# Interface Mutations in a Minibinder Against a Bacterial ChaB Family Protein

The target was a bacterial ChaB family protein with the sequence: MPYQDIQDLPDNVKNHLPKHASEIFLAAFNSAIEEYDEEETAFKVAWAAVKRDYEKGEDDNWHPKPD

The starting minibinder had the sequence: SLSALIESFFGRQVKMMGDPKVAALYEEFKAAGNDPKKQIKVLSKAVKLLEKKKKAKKGADDYDEPISMFQYAIDRFKKMAKALAAQ

The predicted pose of the binder on its target:
């Protein structure tokens, strides 16, 4: 099922991703649900999309990757 | 059903991780039957265990996806438990 907004995302996503990264996650998740109709795949795709531009810091929160 | 979906996913995680603690939680999940409150308790333990494993294996592991799946299941089971309590 698609998510309506970033506040509906699972806790390990919405509690640790900054707003922009959560929006990337949401869009990639919903796009993957539309294409594959499978939550496991959609979570894989969404996390991959976030990890392209963001990295996890020592505080368990995600930050943009350095250029 | 959601229970069957999560049981199948959980079983795949047991095989992939090869961790006796994950396997024990999988057996607890199966023993919970279709009781959403018991299922939530077991999945919460699984999230906590995977978060600990993720910290121990800094930066290299794919724990993010299974944690998200278990949290998704927890949210769905909470809605089921709330709906039952409203009847």
């Amino acid at each position: 099922m698609p998510y309506q907004d970033i506040q509906d995302l699972p806790d390990n996503v919405k509690n640790h991703l900054p707003k922009h990264a959560s929006e990337i996650f949401l869009a990639a998740f919903n796009s993957a649900i539309e294409e594959y109709d499978e939550e496991e795949t959609a979570f894989k795709v969404a996390w991959a999309a976030v990890k392209r531009d963001y990295e996890k810091g020592e505080d368990d929160n995600w930050h943009p990757k350095p250029d | 059903s959601l229970s069957a979906l999560i049981e199948s996913f959980f079983g795949r995680q047991v095989k992939m991780m090869g961790d006796p603690k994950v396997a024990a939680l999988y057996e607890e999940f199966k023993a919970a039957g279709n009781d959403p409150k018991k299922q939530i308790k077991v999945l919460s333990k699984a999230v906590k265990l995977l978060e600990k494993k993720k910290k121990a294996k800094k930066g290299a592991d794919d724990y993010d996806e299974p944690i998200s799946m278990f949290q998704y299941a927890i949210d769905r089971f909470k809605k089921m438990a709330k709906a039952l309590a409203a009847q």

All structures and binding outcomes described here were predicted by computation, and none was measured.

## 1. Lys58→Glu + Pro66→Leu

Relative to the starting binder, which served as the first working design, Lys58→Glu + Pro66→Leu was predicted to bind about the same and was not retained. Binder Lys58, in a loop, had formed a salt bridge with target Glu58, whereas the glutamate found no lasting partner. Position 66, in helix 4, made no steady contact as either residue. The loop salt bridge therefore appeared dispensable.

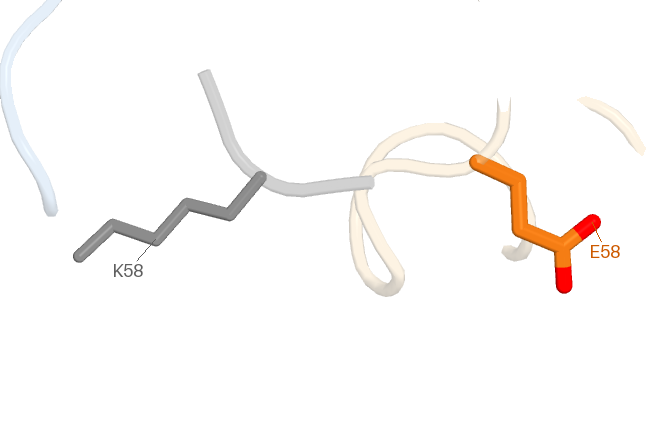
Lys58→Glu, with the old binder overlaid on the new pose, the old side chain in gray and the new in orange; target residues, otherwise blue, are too distant to be drawn. The close-ups each come from a single predicted structure, whose polar contacts are dashed; a bond that most other predictions lack is treated as absent in the text.

## 2. Lys58→Asn + Met69→Ser

The computed binding outlook for Lys58→Asn + Met69→Ser was strongly negative, and the mutant could not be placed reliably on the target. Binder Met69, in helix 4, had rested against target Glu39, Glu40 and Phe43, a surface that a small, polar serine would struggle to cover. Since losing the binder's Lys58 salt bridge had been tolerated before, the serine was the likelier cause.

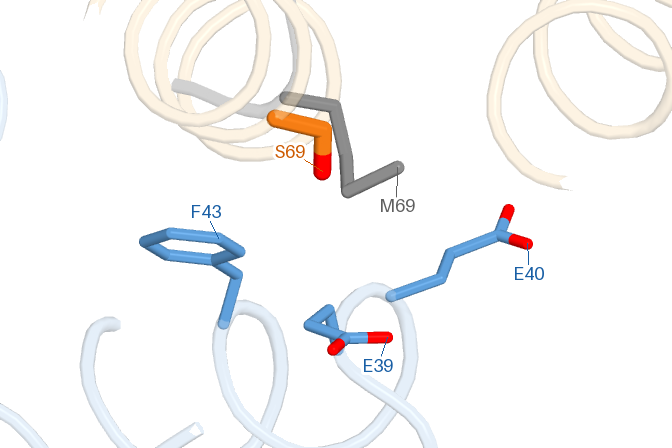
Met69→Ser beside target Glu39, Glu40 and Phe43.

## 3. Ile67→Thr

When Ile67→Thr was introduced, the predicted complex was far weaker, with no dependable binding geometry. Binder Ile67, in helix 4, had lain against target Asn12. Threonine keeps the branched shape but is smaller and carries a hydroxyl, so this single mutation suggested a need for nonpolar bulk, even opposite a polar target residue.

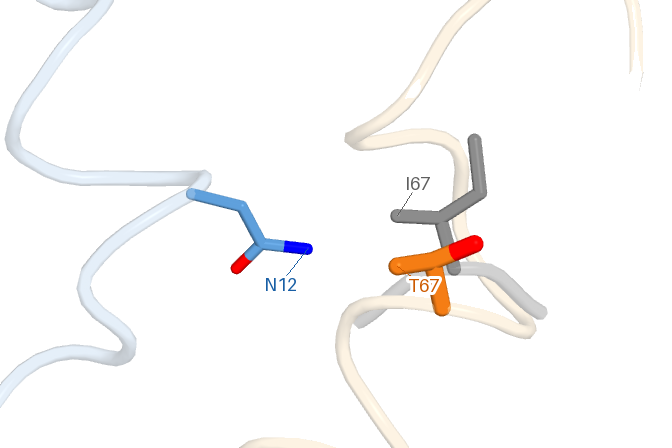
Ile67→Thr beside target Asn12.

## 4. Glu65→Asp + Met69→Gly

Compared with the working design, Glu65→Asp + Met69→Gly was expected to bind far worse, and its placement was uncertain. Binder Glu65, in helix 4, had touched target Phe43 and Lys44 while lying near the like-charged Glu40. Aspartate kept that charge with less reach, while glycine removed the neighbouring methionine side chain and may have loosened the helix. Either mutation could have contributed.

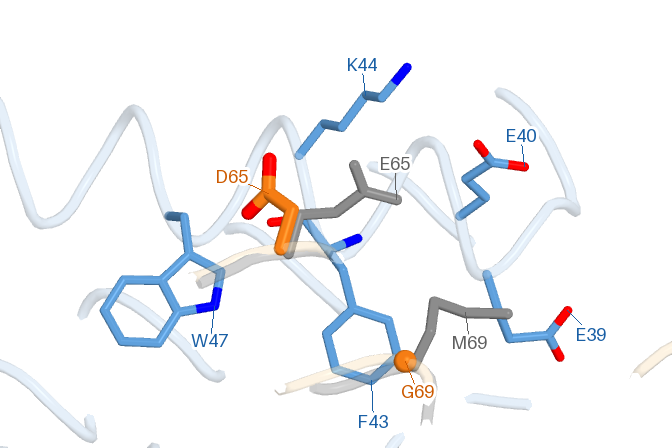
Glu65→Asp + Met69→Gly overlaid on the earlier pose, with target Glu39, Glu40, Phe43, Lys44 and Trp47.

## 5. Phe9→Met

For Phe9→Met, the predicted effect on binding was positive, and this mutant became the working design. Binder Phe9, in helix 1, had leaned on target Glu40, which the methionine only grazed. However, binder Arg12 now packed against Glu40 and binder Gln13 hydrogen-bonded to it, so the flexible side chain may have let its neighbours settle closer. The gain came although binder Ser68 lost its hydrogen bond to target Asn12 and binder Asp64 approached the target's like-charged Asp60.

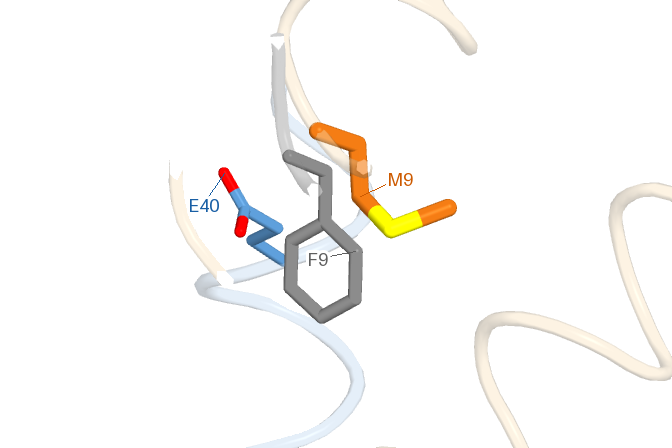
Phe9→Met beside target Glu40.

## 6. Asp64→Ile + Met69→Phe

With Asp64→Ile + Met69→Phe, the modelled complex was much weaker and had no well-defined arrangement. Binder Asp64, in helix 4, had made a backbone hydrogen bond with target Asn12, rested on Trp47 and paired with Lys56. Isoleucine could not supply that charge pairing, and a rigid ring may have fitted poorly where binder Met69 had met target Glu40 and Phe43. The two effects could not be separated.

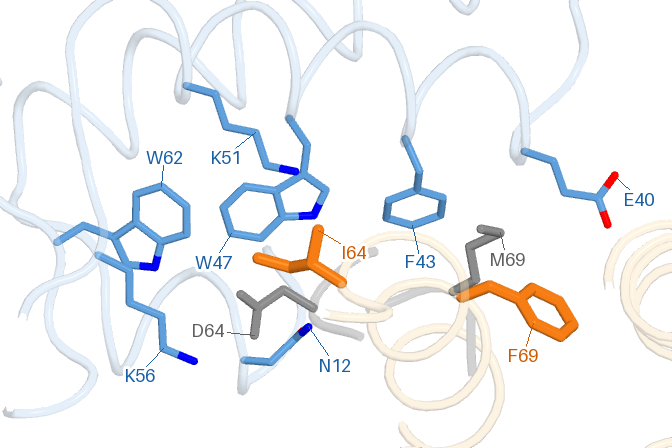
Asp64→Ile + Met69→Phe among target Asn12, Glu40, Phe43, Trp47 and Lys56.

## 7. Ile67→His + Tyr72→Val

Against the working design, Ile67→His + Tyr72→Val was predicted to bind far worse, and no trustworthy pose emerged. Binder Tyr72, in helix 4, had contacted target Tyr3, Glu39 and Phe43 and hydrogen-bonded to Glu39 and the Met1 backbone. Valine offered neither the ring nor the hydroxyl. Histidine also put a polar group opposite target Asn12, as threonine had, so the tyrosine's own importance remained unresolved.

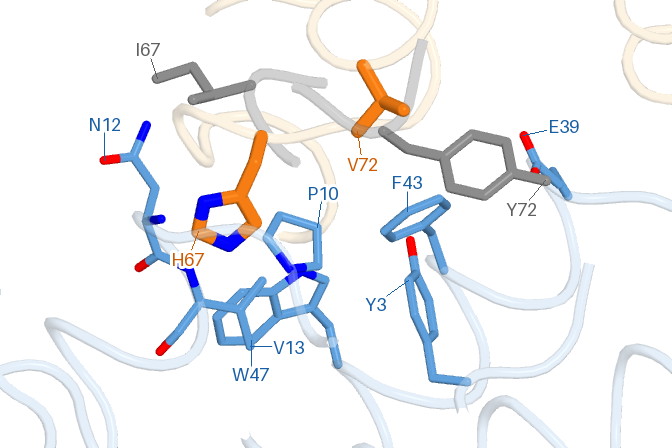
Ile67→His + Tyr72→Val with target Tyr3, Asn12, Glu39 and Phe43 among the residues drawn.

## 8. Asp64→Leu + Ile67→Val

The modelled binding outlook for Asp64→Leu + Ile67→Val was negative. Binder Leu64 lay against target Trp47 and Trp62 but gave up the salt bridge to Lys56 and the backbone hydrogen bond to Asn12. Binder Val67 still reached target Asn12, while binder Arg12 and Gln13 lost their recently gained contacts with target Glu40. These nonpolar replacements preserved a defined interface, but their packing apparently did not repay the losses.

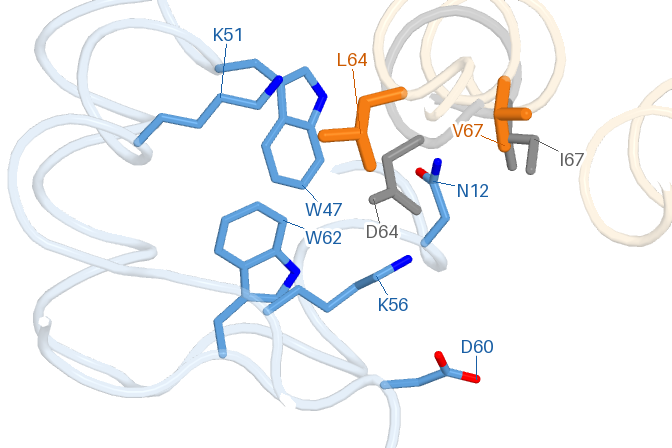
Asp64→Leu + Ile67→Val with target Asn12, Trp47, Lys51, Lys56, Asp60 and Trp62.

## 9. Glu65→Val + Arg76→Gln

When Glu65→Val + Arg76→Gln was introduced, predicted binding was essentially no different, and the working design was kept. Binder Val65 added target Phe43 to the glutamate's contacts with Lys44 and Trp47, whereas binder Gln76, in helix 4, lost the arginine's contact with target Met1. Binder Asp64 switched its salt bridge from target Lys56 to Lys51. Gains and losses may have cancelled, and position 65 seemed not to require an acid.

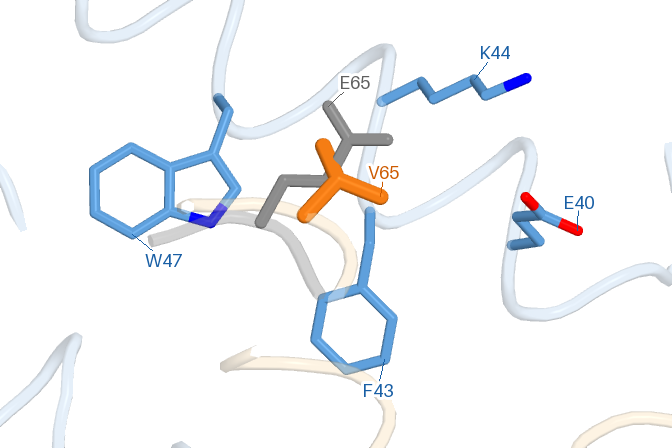
Glu65→Val beside target Glu40, Phe43, Lys44 and Trp47.

## 10. Lys54→Glu + Glu65→Met

Relative to the working design, Lys54→Glu + Glu65→Met was computed to bind better, and both mutations were carried forward. Binder Lys54, in helix 3, had paired with target Asp60 but sat near target Lys56. Glutamate turned that like-charge encounter into a salt bridge with Lys56.

Binder Met65 spread across target Glu40, Phe43 and Lys44, where the glutamate had touched Lys44 and Trp47. A long, neutral side chain plausibly suited an aromatic ring flanked by charges of both signs. Binder Asp64 also gained a salt bridge to target Lys51 and a backbone hydrogen bond with Trp47. This mutant alone could not apportion the credit.

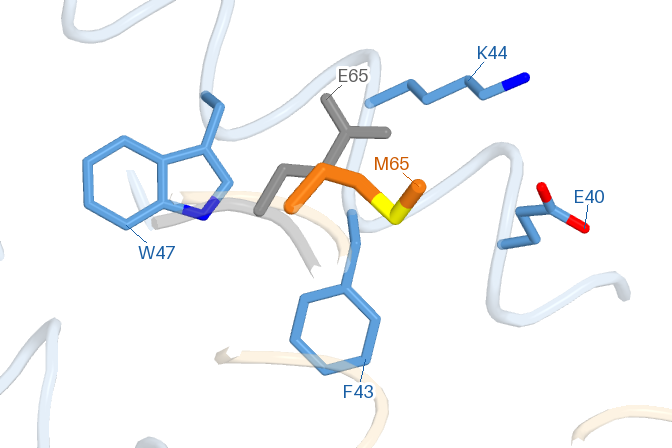
Glu65→Met beside target Glu40, Phe43, Lys44 and Trp47.

## 11. Met65→Glu + Ser68→Lys

For Met65→Glu + Ser68→Lys, the binding prediction was strongly negative, and the binder had no reliable placement. Binder Ser68, in helix 4, had nestled against target Pro10 and Phe43 while hydrogen-bonding to Asn12 and Trp47. Lysine was probably too long for this recess. Earlier designs had docked with glutamate at position 65, which made the lysine the stronger suspect.

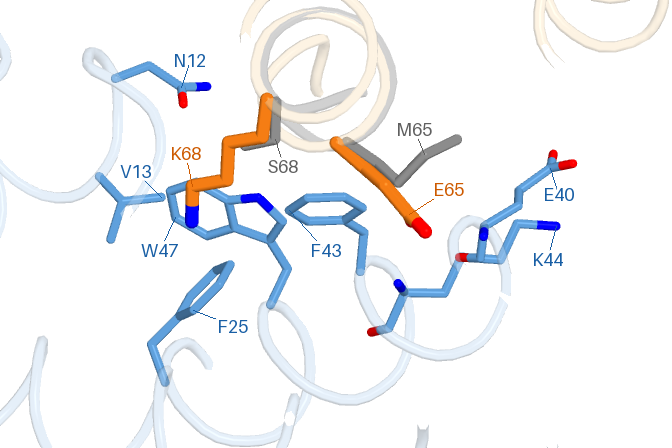
Met65→Glu + Ser68→Lys overlaid on the earlier pose, with target residues including Asn12, Glu40, Phe43, Lys44 and Trp47.

## 12. Ile67→Ala

Introducing Ile67→Ala made the predicted complex weaker. Binder Ala67 still touched target Asn12, but presumably buried less surface than isoleucine. Helix 1 also changed partners: binder Leu5 and Met9 lost their packing, and binder Arg12 left target Glu40 for Asp37 and Glu39. The new salt bridges apparently did not compensate.

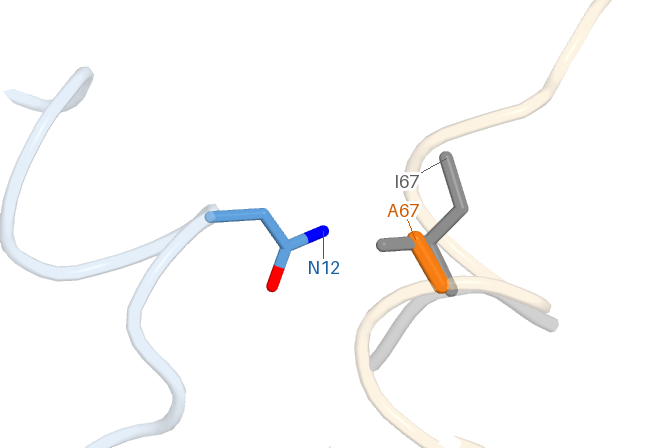
Ile67→Ala beside target Asn12.

## 13. Glu54→Lys + Ile67→Ala

Compared with the working design, Glu54→Lys + Ile67→Ala was expected to bind far worse, and its pose was unresolved. The alanine alone had been less damaging, so the additional loss pointed to binder position 54. Lysine there could not form the glutamate's salt bridge with target Lys56 and probably restored the repulsion.

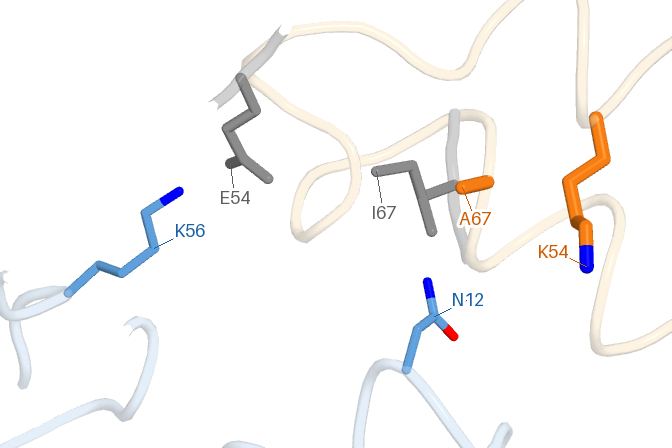
Glu54→Lys + Ile67→Ala with target Asn12 and Lys56.

## 14. Ser3→Thr + Met9→Phe

The computed binding outlook for Ser3→Thr + Met9→Phe was positive, and the mutant became the working design. Binder position 3, in helix 1, made no lasting contact before or after, and Phe9 rested on target Glu40 as methionine had. In helix 4, binder Gln71 left target Pro10 and hydrogen-bonded to the backbones of Asp11 and Asn12.

Contacts at the mutated sites did not explain the gain. Because methionine had earlier outperformed phenylalanine, either the preference depended on the surrounding sequence or the threonine contributed indirectly.

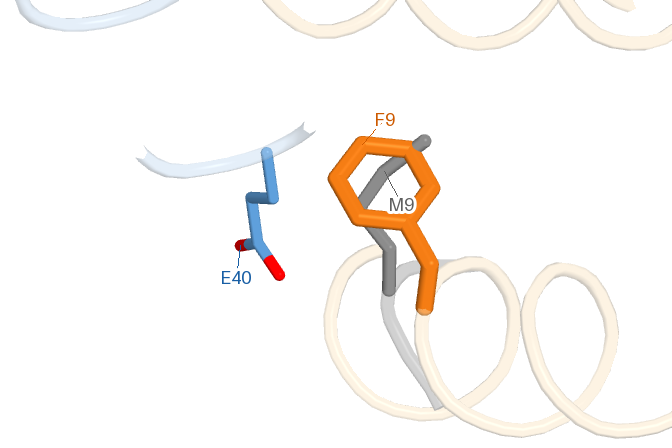
Met9→Phe beside target Glu40.

## 15. Ser68→Asp

When Ser68→Asp was introduced, the modelled complex was far weaker and lacked a credible docking arrangement. Binder Ser68 had fitted among target Pro10, Asn12, Phe43 and Trp47, hydrogen-bonding to the asparagine and the tryptophan. Burying a carboxylate there without a countercharge was probably costly. Together with the lysine mutant, this suggested a site suited to a small, neutral side chain.

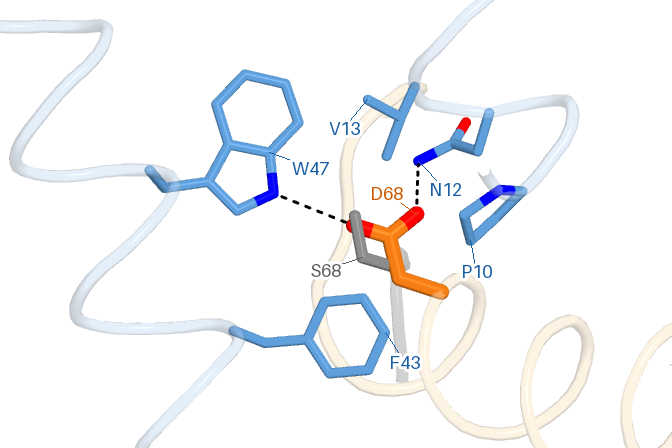
Ser68→Asp among target Pro10, Asn12, Val13, Phe43 and Trp47.

## 16. Lys55→Asn + Ile67→His

Against the working design, Lys55→Asn + Ile67→His was predicted to bind much worse. Binder Lys55, in helix 3, had only brushed target Asp60, and asparagine made no persistent contact. Binder His67 still met target Asn12, but the binder shifted, separating its Phe9 and Arg12 from target Glu40 and its Glu54 from target Lys56. New contacts formed along helix 1 without rescuing the mutant. Earlier results at position 67 made histidine the more probable cause.

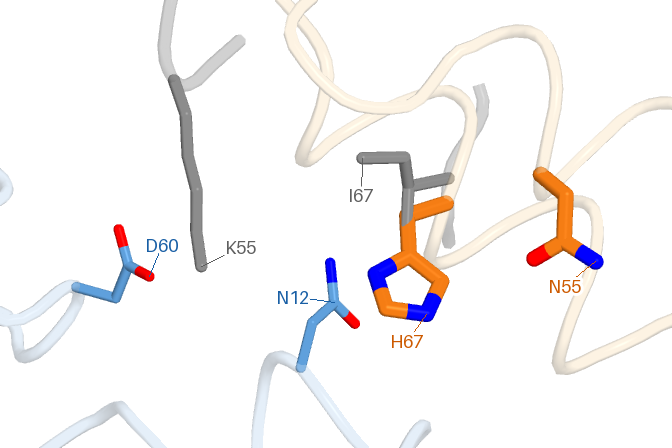
Lys55→Asn + Ile67→His with target Asn12 and Asp60.

## 17. Met65→Arg + Gln71→Tyr

For Met65→Arg + Gln71→Tyr, the expected effect on binding was strongly negative. Binder Arg65 lost the methionine's contacts with target Glu40 and Phe43 and lay against the like-charged Lys44. Binder Tyr71 touched target Pro10 and Asn12 but lacked the glutamine's hydrogen bonds to the backbone. The salt bridge from binder Asp62 to target Lys51 also disappeared. Charge repulsion was a plausible cause, although the bulky tyrosine could have shared responsibility.

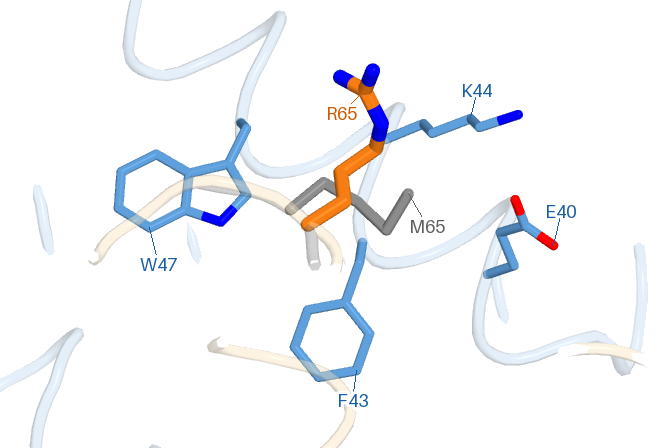
Met65→Arg beside target Glu40, Phe43, Lys44 and Trp47.

## 18. Met65→Val + Ile67→Lys

With Met65→Val + Ile67→Lys, the predicted complex was much weaker, and no binding mode could be assigned with confidence. Valine shortened the binder side chain that had spanned target Glu40, Phe43 and Lys44, but it had been tolerated there in an earlier background. Replacing the nonpolar isoleucine opposite target Asn12 with a charged lysine probably did more harm.

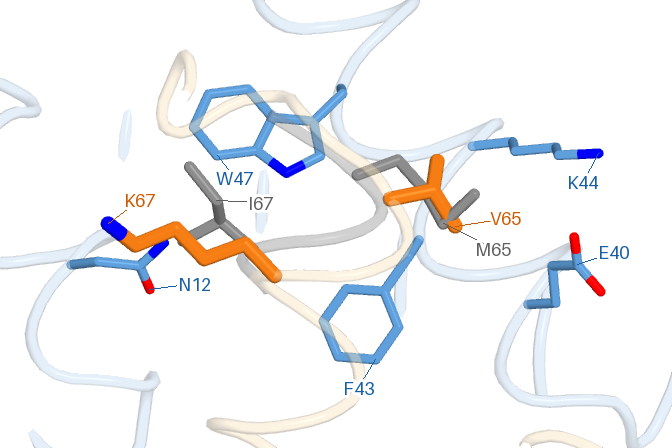
Met65→Val + Ile67→Lys with target Asn12, Glu40, Phe43, Lys44 and Trp47.

## 19. Gln71→Leu

Relative to the working design, Gln71→Leu was computed to bind about the same and was not adopted. Binder Leu71 gave up the hydrogen bonds to the backbones of target Asp11 and Asn12, but stayed against both residues and also reached Pro10. Nonpolar packing seemed able to stand in for those bonds.

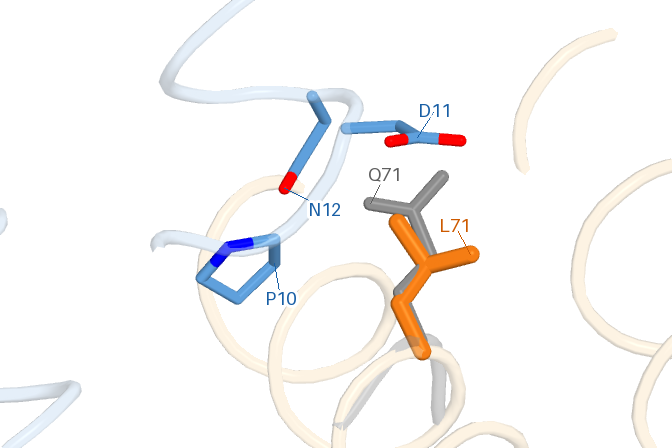
Gln71→Leu beside target Pro10, Asp11 and Asn12.

## The final design and the target's preferences

Mutant 14 was the best design overall, with the sequence: SLTALIESFFGRQVKMMGDPKVAALYEEFKAAGNDPKKQIKVLSKAVKLLEKKEKAKKGADDYDMPISMFQYAIDRFKKMAKALAAQ

It was predicted to bind far better than the starting binder, and its interface was modelled with confidence. The net change was Ser3→Thr + Lys54→Glu + Glu65→Met, since position 9 had returned to phenylalanine.

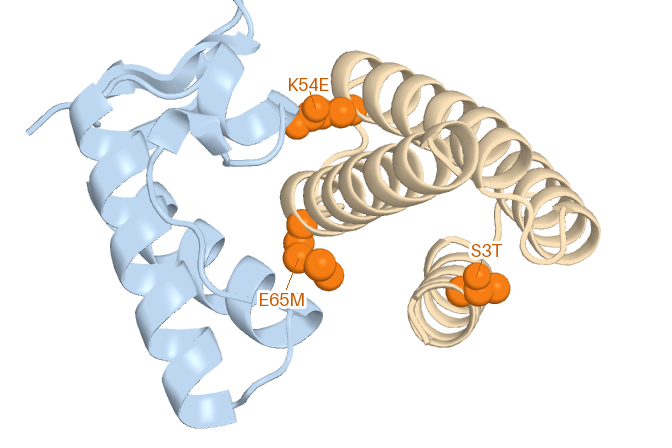
The final complex, with the target in pale blue, the binder in pale orange and the side chains that differ from the start as orange spheres.

The predictions favored an interface carried by binder helix 4. The clearest preferences, each supported by single mutations, were a bulky, nonpolar isoleucine at position 67 against target Asn12 and a small, neutral serine at position 68, hydrogen-bonded to target Asn12 and Trp47. Flexible methionines at binder positions 65 and 69 suited the surface around target Phe43. Binder Asp64, beside target Trp47 and Lys51, and binder Tyr72, beside target Glu39 and Phe43, also appeared worth keeping, although these four positions were changed only in double mutants.

Around this core, the predictions favored an acid at binder position 54, facing target Lys56. In the final model, binder Arg12 and Asp62 supplied further salt bridges to target Glu40 and Lys51, respectively. Binder position 71 accepted glutamine or leucine, and position 9 phenylalanine or methionine. The changes to avoid in the binder were smaller, polar or charged residues at position 67 and charge at position 68, followed, less certainly, by positive charge at 54 or 65 and the loss of Asp64, Met69 or Tyr72.